The target is a YbaB/EbfC family DNA-binding protein from Nocardiaceae. The site of interest is a surface where a helix, a short stretch of strand and neighboring loops come together.

Target sequence: MTHARTTELDALVGRVQHRLDILRETHEQLDRIRFRVTSPDNLVTVVADGSGAMVELELAENLRSVSARRLSSTIATVAADAALAALDQREAILQSLQASLTDS

The binder is a nanobody (VHH), starting from this sequence: QVQLQESGGGLVQAGGSLRLSCAASGFTISLYAMGWYRQAPGKEREFVAAIFRTGSTLYADSVKGRFTISRDNAKNTVYLQMNSLKPEDTAVYYCAAWRATYNVSRDYWGQGTQVTVSS

Folding the sequences together gives this model.
Amino acid sequence: MTHARTTELDALVGRVQHRLDILRETHEQLDRIRFRVTSPDNLVTVVADGSGAMVELELAENLRSVSARRLSSTIATVAADAALAALDQREAILQSLQASLTDS
Amino acid sequence: QVQLQESGGGLVQAGGSLRLSCAASGFTISLYAMGWYRQAPGKEREFVAAIFRTGSTLYADSVKGRFTISRDNAKNTVYLQMNSLKPEDTAVYYCAAWRATYNVSRDYWGQGTQVTVSS
């Protein structure tokens, strides 16, 4: 009984350690999410991270002929599109995590 | 096989209207950003209008207020309603599709439809 219970505890610890490894790897995947979107007029490029936050904004060098209103609208639209794509990838990673934890 | 087919171009007098259509086959437009570009003789191709998966739209300054982009996902078709046409709008109009991805999106292009605006 005591020896069999010690073996059960070792197996439990192993399963917990494996699940922690899966969680760590998933965290690293989420941290690496970057989605890059360039506007159709090539004036604006946005990079979004896995939370949907804009982490980079690049503007073309020749903006003299572009109204501030158009540029603002373009940045907002492209940022939303990049965030949507990054959140889609985040959801796919989280679904994979759920499957991995179910199997382990 | 992916295909974009434009139609609805033609000759129109200044101040007139045209409606361009872009029918897609081989893919579902609801998953893509769709747009229109144009190229006049002797000029570089330029952006005209786009509609994103979110439904948000963007327009070139030269056409804003006169042109309206829309999509009909059930017909897998994108439209460009062009009102108050000017001779400067004379060009070949191209439909395009692209998708935001981690990498550079693969662009799909139509063959173009001619729009000619006479004074």

The structures and binding effects described here are computed predictions, not experimental findings. Residues are numbered sequentially along each chain, without an antibody numbering scheme. Every change is in the binder, and each mutant is made from and compared with the reference, the best design so far.

## Mutant 1: Tyr102Pro

Tyr102, in the binder's CDR3 loop, rests against target Phe35 on the strand. The predicted call on Tyr102Pro is that it enhances binding, and this mutant becomes the reference. Proline keeps the same contact, so the gain may come from its ring restricting the backbone and steadying the loop.

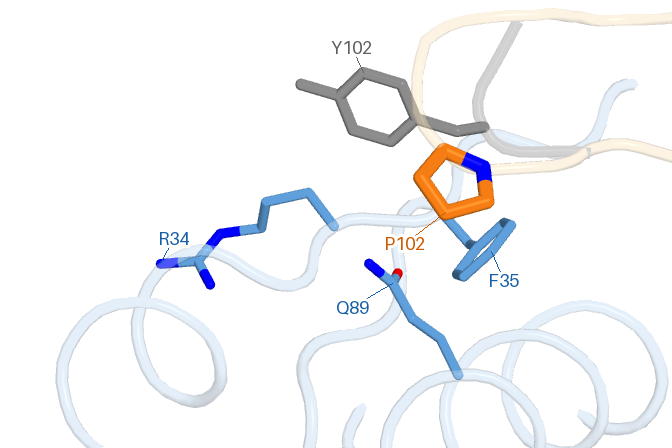
Tyr102Pro near target Arg34, Phe35 and Gln89, with the old side chain gray, the new one orange and target residues blue. In every panel, a dashed line is a polar contact in that particular model; the description keeps to bonds found in a majority of the models.

## Mutant 2: Thr101Ile and Pro102Tyr

In CDR3, Thr101 grazes target Phe35 while Pro102 sits against it. With Thr101Ile and Pro102Tyr, the binder is expected to bind far less tightly. No reliable bound structure emerges. Undoing the proline probably contributes, but the pair does not separate the two effects.

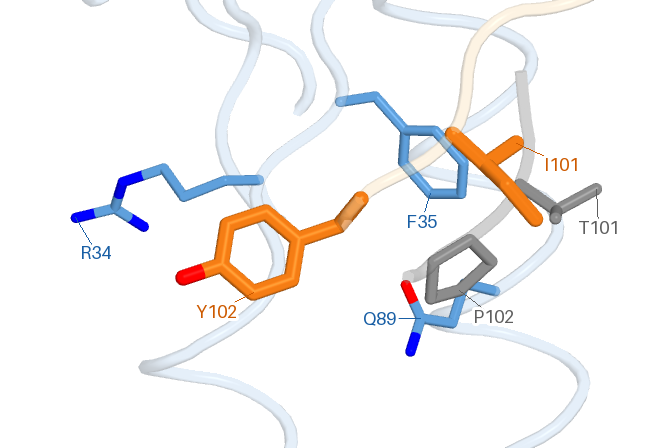
Thr101Ile and Pro102Tyr, overlaid on the reference pose, near target Arg34, Phe35 and Gln89.

## Mutant 3: Leu58Asn

Leu58, in CDR2, touches the target's loop residue Pro40 and helix residues Thr74 and Thr77. Introduced here, Leu58Asn is a large predicted setback for binding. The binder's placement becomes uncertain. A polar amide is probably a poor substitute for leucine against a proline ring and threonine methyl groups.

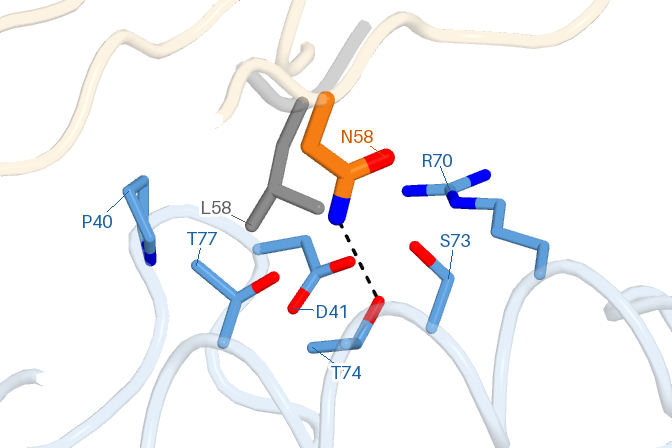
Leu58Asn beside target Pro40, Thr74 and Thr77.

## Mutant 4: Val104Gly

Val104, in CDR3, makes no lasting contact with the target. Val104Gly is predicted to enhance binding, and it joins Pro102 in the reference. Glycine makes no lasting contact either, so contacts do not explain the gain. Its backbone freedom might let the loop settle more comfortably.

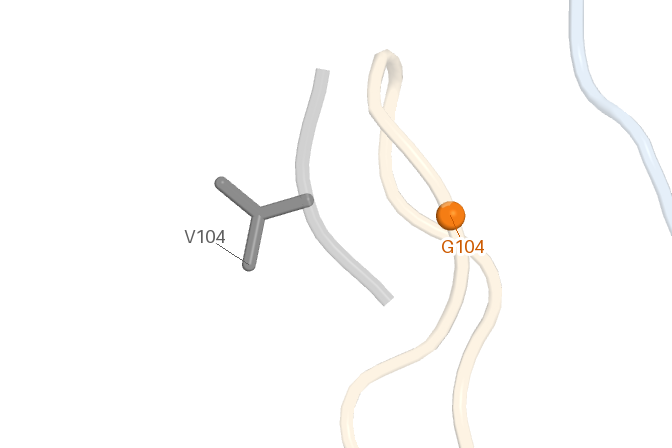
Val104Gly, with the old binder overlaid on the new pose and no target residue close enough to draw.

## Mutant 5: Arg53Tyr and Gly104Arg

Arg53, in CDR2, forms a salt bridge with Asp88 on the target helix, while Gly104 has no regular partner. With Arg53Tyr and Gly104Arg, binding is expected to be much weaker. The complex cannot be modelled with confidence. Losing the charge pair is a plausible cause, though replacing the glycine may also matter.

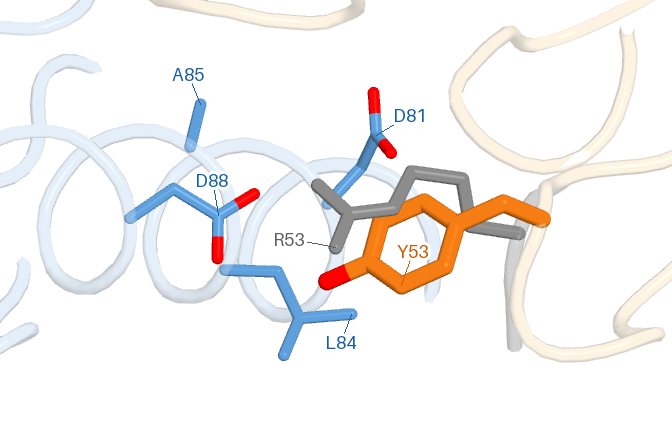
Arg53Tyr, overlaid on the reference pose, near target Leu84 and Asp88.

## Mutant 6: Ala100Pro and Pro102Tyr

Ala100 and Pro102 in CDR3 both lean on target Phe35. Together, Ala100Pro and Pro102Tyr are a predicted setback for binding. Pro100 reaches target Phe35, Val37 and Ala85, while Tyr102 lies against target Gln89. The wider contact apparently fails to make up for losing proline at 102, although neither change is isolated here.

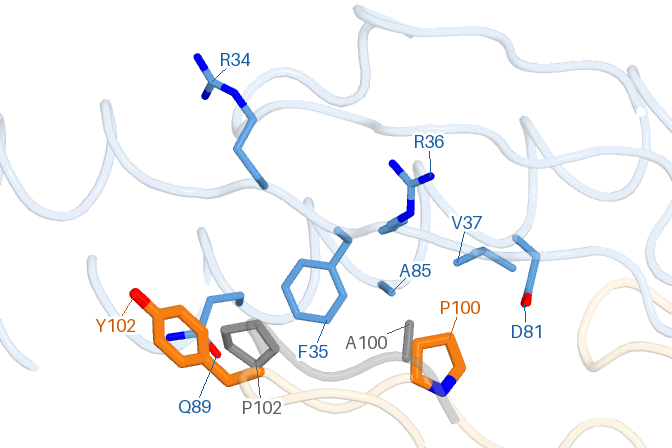
Ala100Pro and Pro102Tyr among target Phe35, Val37, Ala85 and Gln89.

## Mutant 7: Arg53Asn

Arg53Asn alone replaces the binder's partner for target Asp88. The prediction is that it sharply reduces binding. No dependable pose remains. Asparagine is short and neutral, which suggests that the position needs arginine's charge, its reach or both.

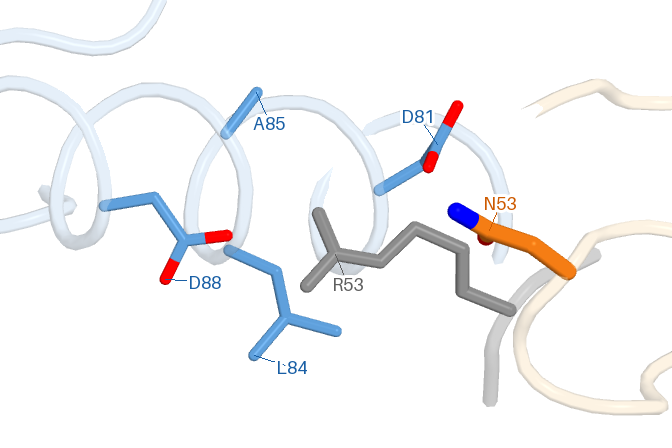
Arg53Asn near target Asp81, Leu84, Ala85 and Asp88.

## Mutant 8: Tyr59Asn

Tyr59, in CDR2, only brushes target Arg70. With Tyr59Asn, the binder is expected to bind about as tightly, and the reference keeps its tyrosine. Asparagine makes the same glancing contact, so the aromatic ring seems to add little to the interface.

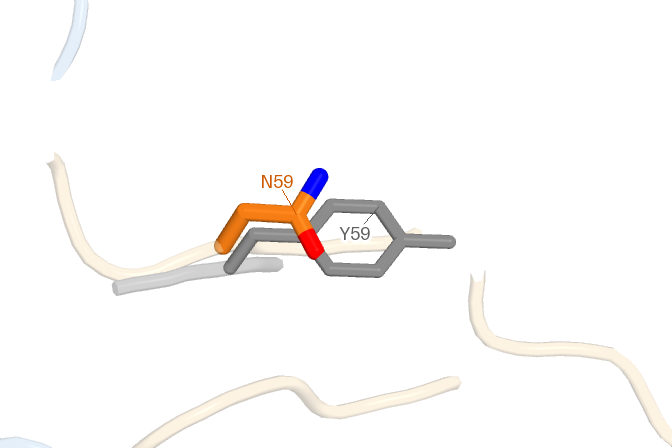
Tyr59Asn, with no target residue near enough to be drawn.

## Mutant 9: Ser56Trp and Pro102Tyr

Ser56, in CDR2, contacts target Thr77, and Pro102 contacts target Phe35. Introduced together, Ser56Trp and Pro102Tyr are a major setback for predicted binding. The binder finds no convincing position. Tryptophan may crowd the helix, but its effect is tangled with the loss of the proline.

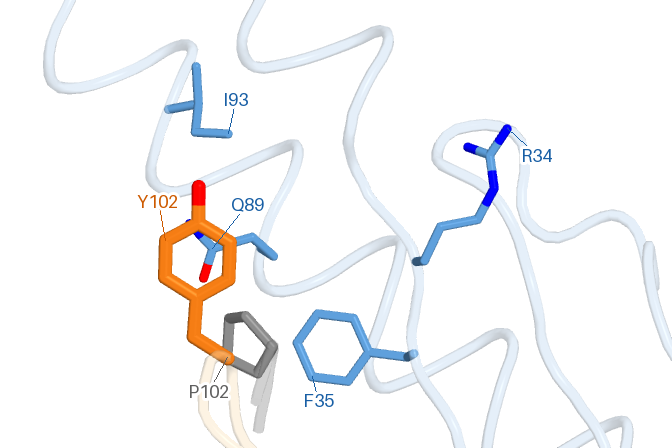
Pro102Tyr near target Arg34, Phe35, Gln89 and Ile93.

## Mutant 10: Leu58Asn

Leu58Asn returns, now in a binder carrying Gly104, where Leu58 still touches target Pro40, Thr74 and Thr77. The computed verdict is that it greatly reduces binding. The pose is again unreliable, suggesting that the gain in CDR3 cannot replace nonpolar packing in CDR2.

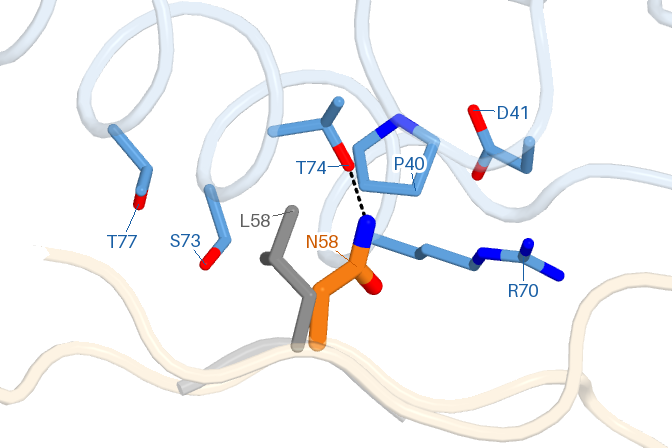
Leu58Asn with target Pro40, Ser73, Thr74 and Thr77.

## Mutant 11: Arg53Ile

Arg53Ile puts a branched hydrocarbon in place of the arginine paired with target Asp88. The binder is expected to bind far less tightly. There is no trustworthy structure to inspect, but a nonpolar side chain seems no better than a neutral polar one at standing in for the salt bridge.

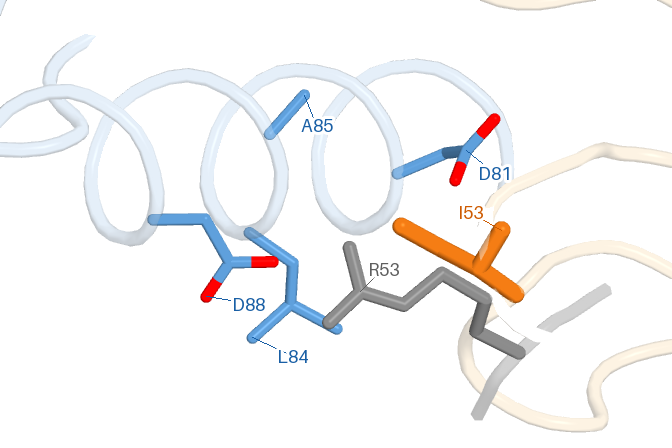
Arg53Ile near target Leu84 and Asp88.

## Mutant 12: Phe52Arg and Pro102Ile

Phe52, in CDR2, spans target Pro40, Thr77 and Asp81, while Pro102 meets target Phe35. Combining Phe52Arg with Pro102Ile is a severe predicted setback for binding. The bound arrangement is left unresolved. Arginine might pair with target Asp81 in principle, but any such benefit appears outweighed by losing the aromatic ring, the proline or both.

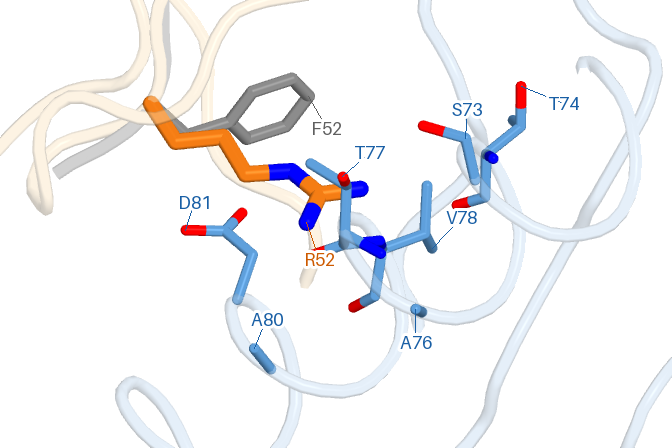
Phe52Arg, overlaid on the reference pose, near target Thr74, Thr77 and Asp81.

## Mutant 13: Arg53Tyr

Arg53Tyr now comes alone, opposite target Asp88 and with the binder's Gly104 intact. The predicted call is a steep drop in binding. No clear pose is found, so this change is damaging even without Gly104Arg. Tyrosine offers bulk and a hydrogen-bonding group, which points to positive charge as the likely missing ingredient.

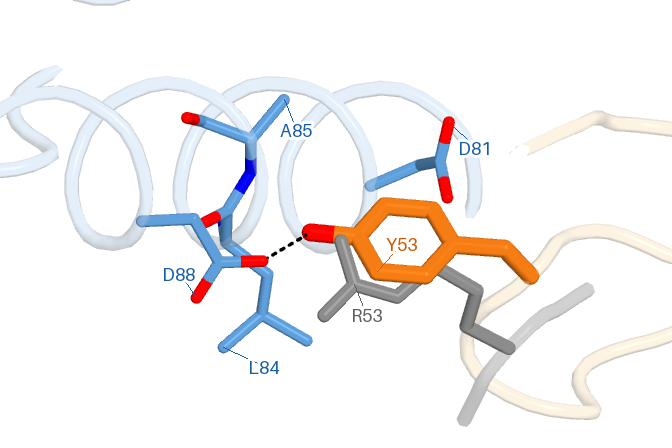
Arg53Tyr beside target Asp81, Leu84, Ala85 and Asp88.

## Mutant 14: Ile29Phe and Thr101Ile

Ile29, in CDR1, has no consistent target contact, and Thr101 skims target Phe35. With Ile29Phe and Thr101Ile, the binder is expected to bind more tightly, and both changes enter the reference.

Phe29 gains no consistent contact and Ile101 still only skims target Phe35, so the contacts leave the gain unexplained and neither change can take the credit. Thr101Ile also appears in mutant 2, whose poor showing evidently does not rule out isoleucine in other surroundings.

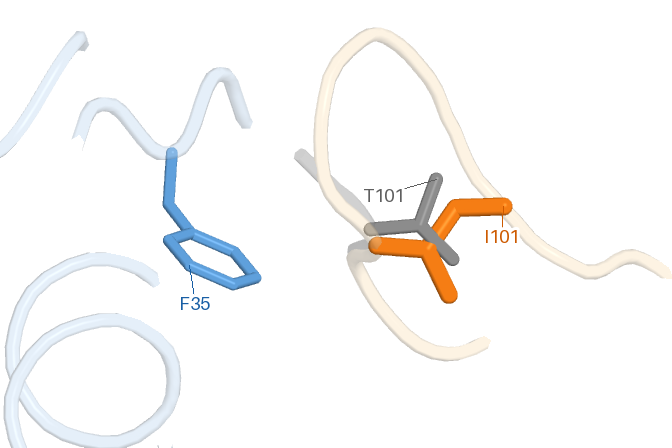
Thr101Ile next to target Phe35.

## Mutant 15: Leu58Arg

Leu58 still nestles against target Pro40, Thr74 and Thr77. Introduced into this binder, Leu58Arg is a large setback for modelled binding. The binder cannot be placed reliably. Since asparagine and arginine both fare badly, this patch probably prefers a nonpolar side chain.

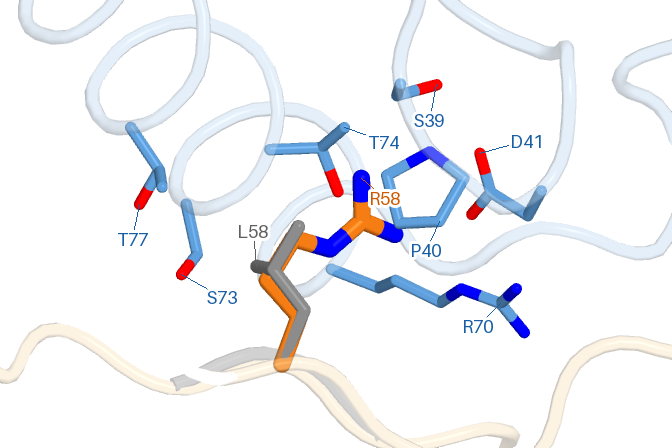
Leu58Arg, overlaid on the reference pose, near target Pro40, Arg70, Thr74 and Thr77.

## Mutant 16: Ala50Leu

Ala50, in CDR2, sets its methyl group against target Pro40. Ala50Leu is predicted to reduce binding greatly. No well-defined complex results. The binder's Phe47, Phe52, Leu58 and Trp98 also gather around that proline, so there is probably no room for a larger side chain.

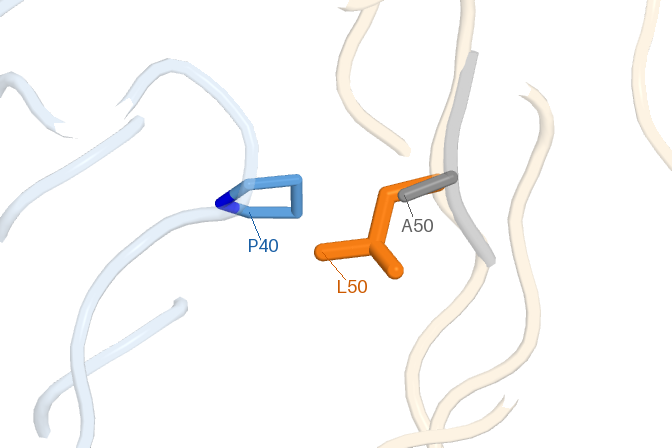
Ala50Leu beside target Pro40.

## Mutant 17: Ala100Met

Ala100, in CDR3, lies against target Phe35. With Ala100Met, the binder is expected to bind less tightly. Methionine keeps that contact and adds target Val37. Elsewhere, however, the binder's Tyr37 loses its hydrogen bond to the backbone of target Pro40, and the binder's Ala50 loses contact with the same proline. The longer side chain may nudge the binder out of position.

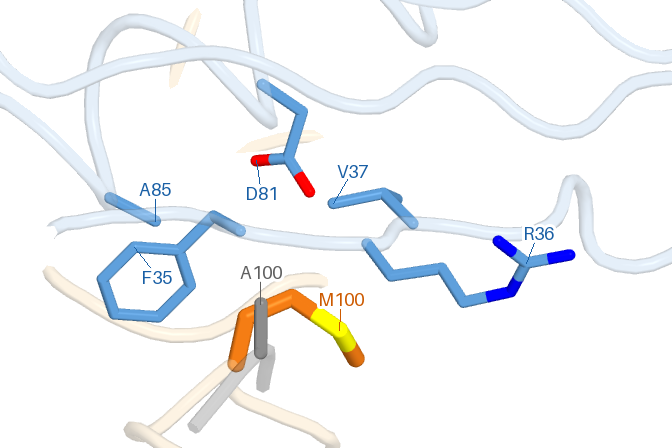
Ala100Met near target Phe35, Val37 and Ala85.

## Mutant 18: Pro102Tyr

Pro102 rests on target Phe35, and Pro102Tyr on its own restores the starting residue. It is a predicted setback for binding. Despite its size, tyrosine now only grazes that ring. The result mirrors mutant 1 and supports the idea that proline helps shape CDR3 against the strand.

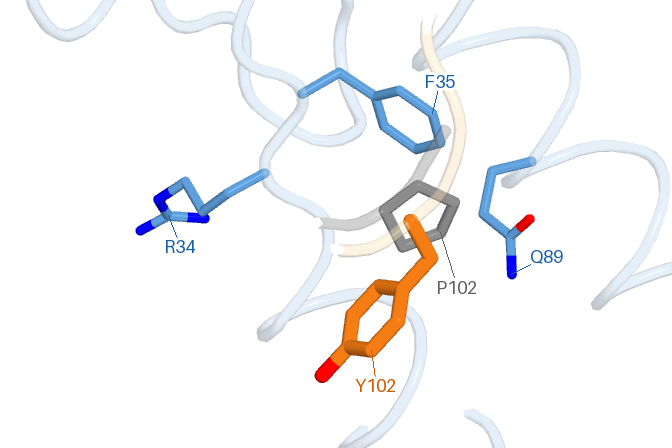
Pro102Tyr beside target Arg34, Phe35 and Gln89.

## Mutant 19: Phe52Leu

Phe52Leu keeps a nonpolar side chain where the binder meets target Pro40, Thr77 and Asp81. The predicted call is that it strongly reduces binding. The pose becomes uncertain. Hydrophobicity alone seems insufficient, and the broad, flat ring may be needed to span the target's loop and helix.

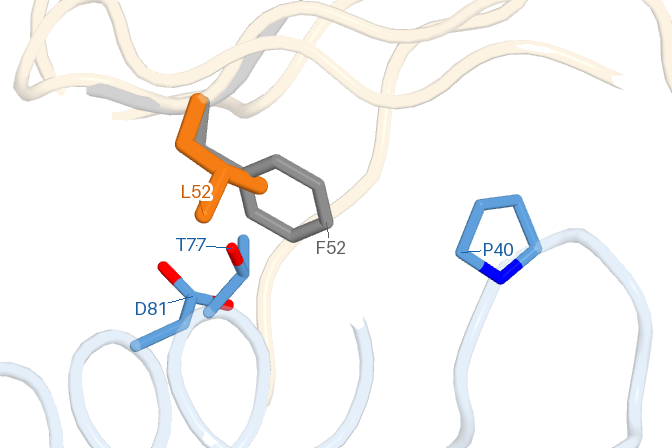
Phe52Leu, overlaid on the reference pose, near target Pro40, Thr77 and Asp81.

## The resulting design

The best design overall is mutant 14, which carries Ile29Phe, Thr101Ile, Tyr102Pro and Val104Gly. It is predicted to bind far better than the start, and its interface is modelled with confidence.

Final sequence: QVQLQESGGGLVQAGGSLRLSCAASGFTFSLYAMGWYRQAPGKEREFVAAIFRTGSTLYADSVKGRFTISRDNAKNTVYLQMNSLKPEDTAVYYCAAWRAIPNGSRDYWGQGTQVTVSS

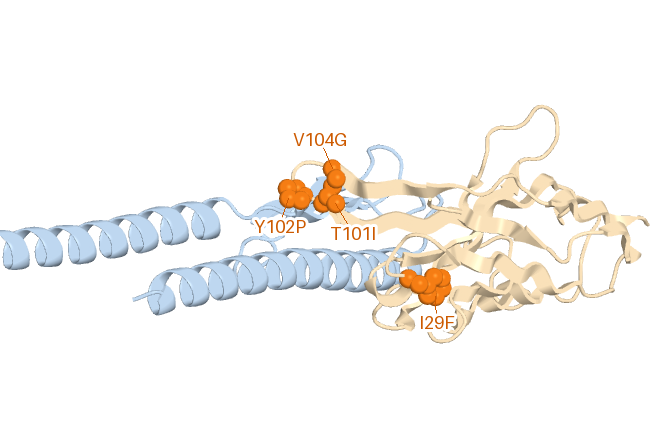
The whole final complex, with the target pale blue, the binder pale orange and side chains that differ from the start as orange spheres.

## What this target wants from a binder

The predictions favor a close fit around target Pro40. The binder's Phe47, Ala50, Phe52, Leu58 and Trp98 surround it, and framework Tyr37 hydrogen bonds to its backbone. Among the variants tried, the preference is for a small residue at 50, an aromatic ring at 52 and a nonpolar side chain at 58, with the last two also touching the target helix.

Along that helix, the predictions favor a long, positive side chain at binder position 53, where arginine lies against target Leu84 and pairs with target Asp88. The final model also has a salt bridge from binder Asp61 to target Arg70, though no mutant tests it.

In CDR3, they favor compact Ala100 and rigid Pro102 against target Phe35, along with glycine at 104. The binder's Phe29 and Ile101 are supported only as a pair, and position 59 tolerates asparagine.

The predictions argue against extra bulk at binder positions 50 and 100, loss of the ring at 52, neutral residues at 53, polar or charged ones at 58, and tyrosine at 102. A new contact on the strand appears to be a poor trade if it loosens the fit around target Pro40.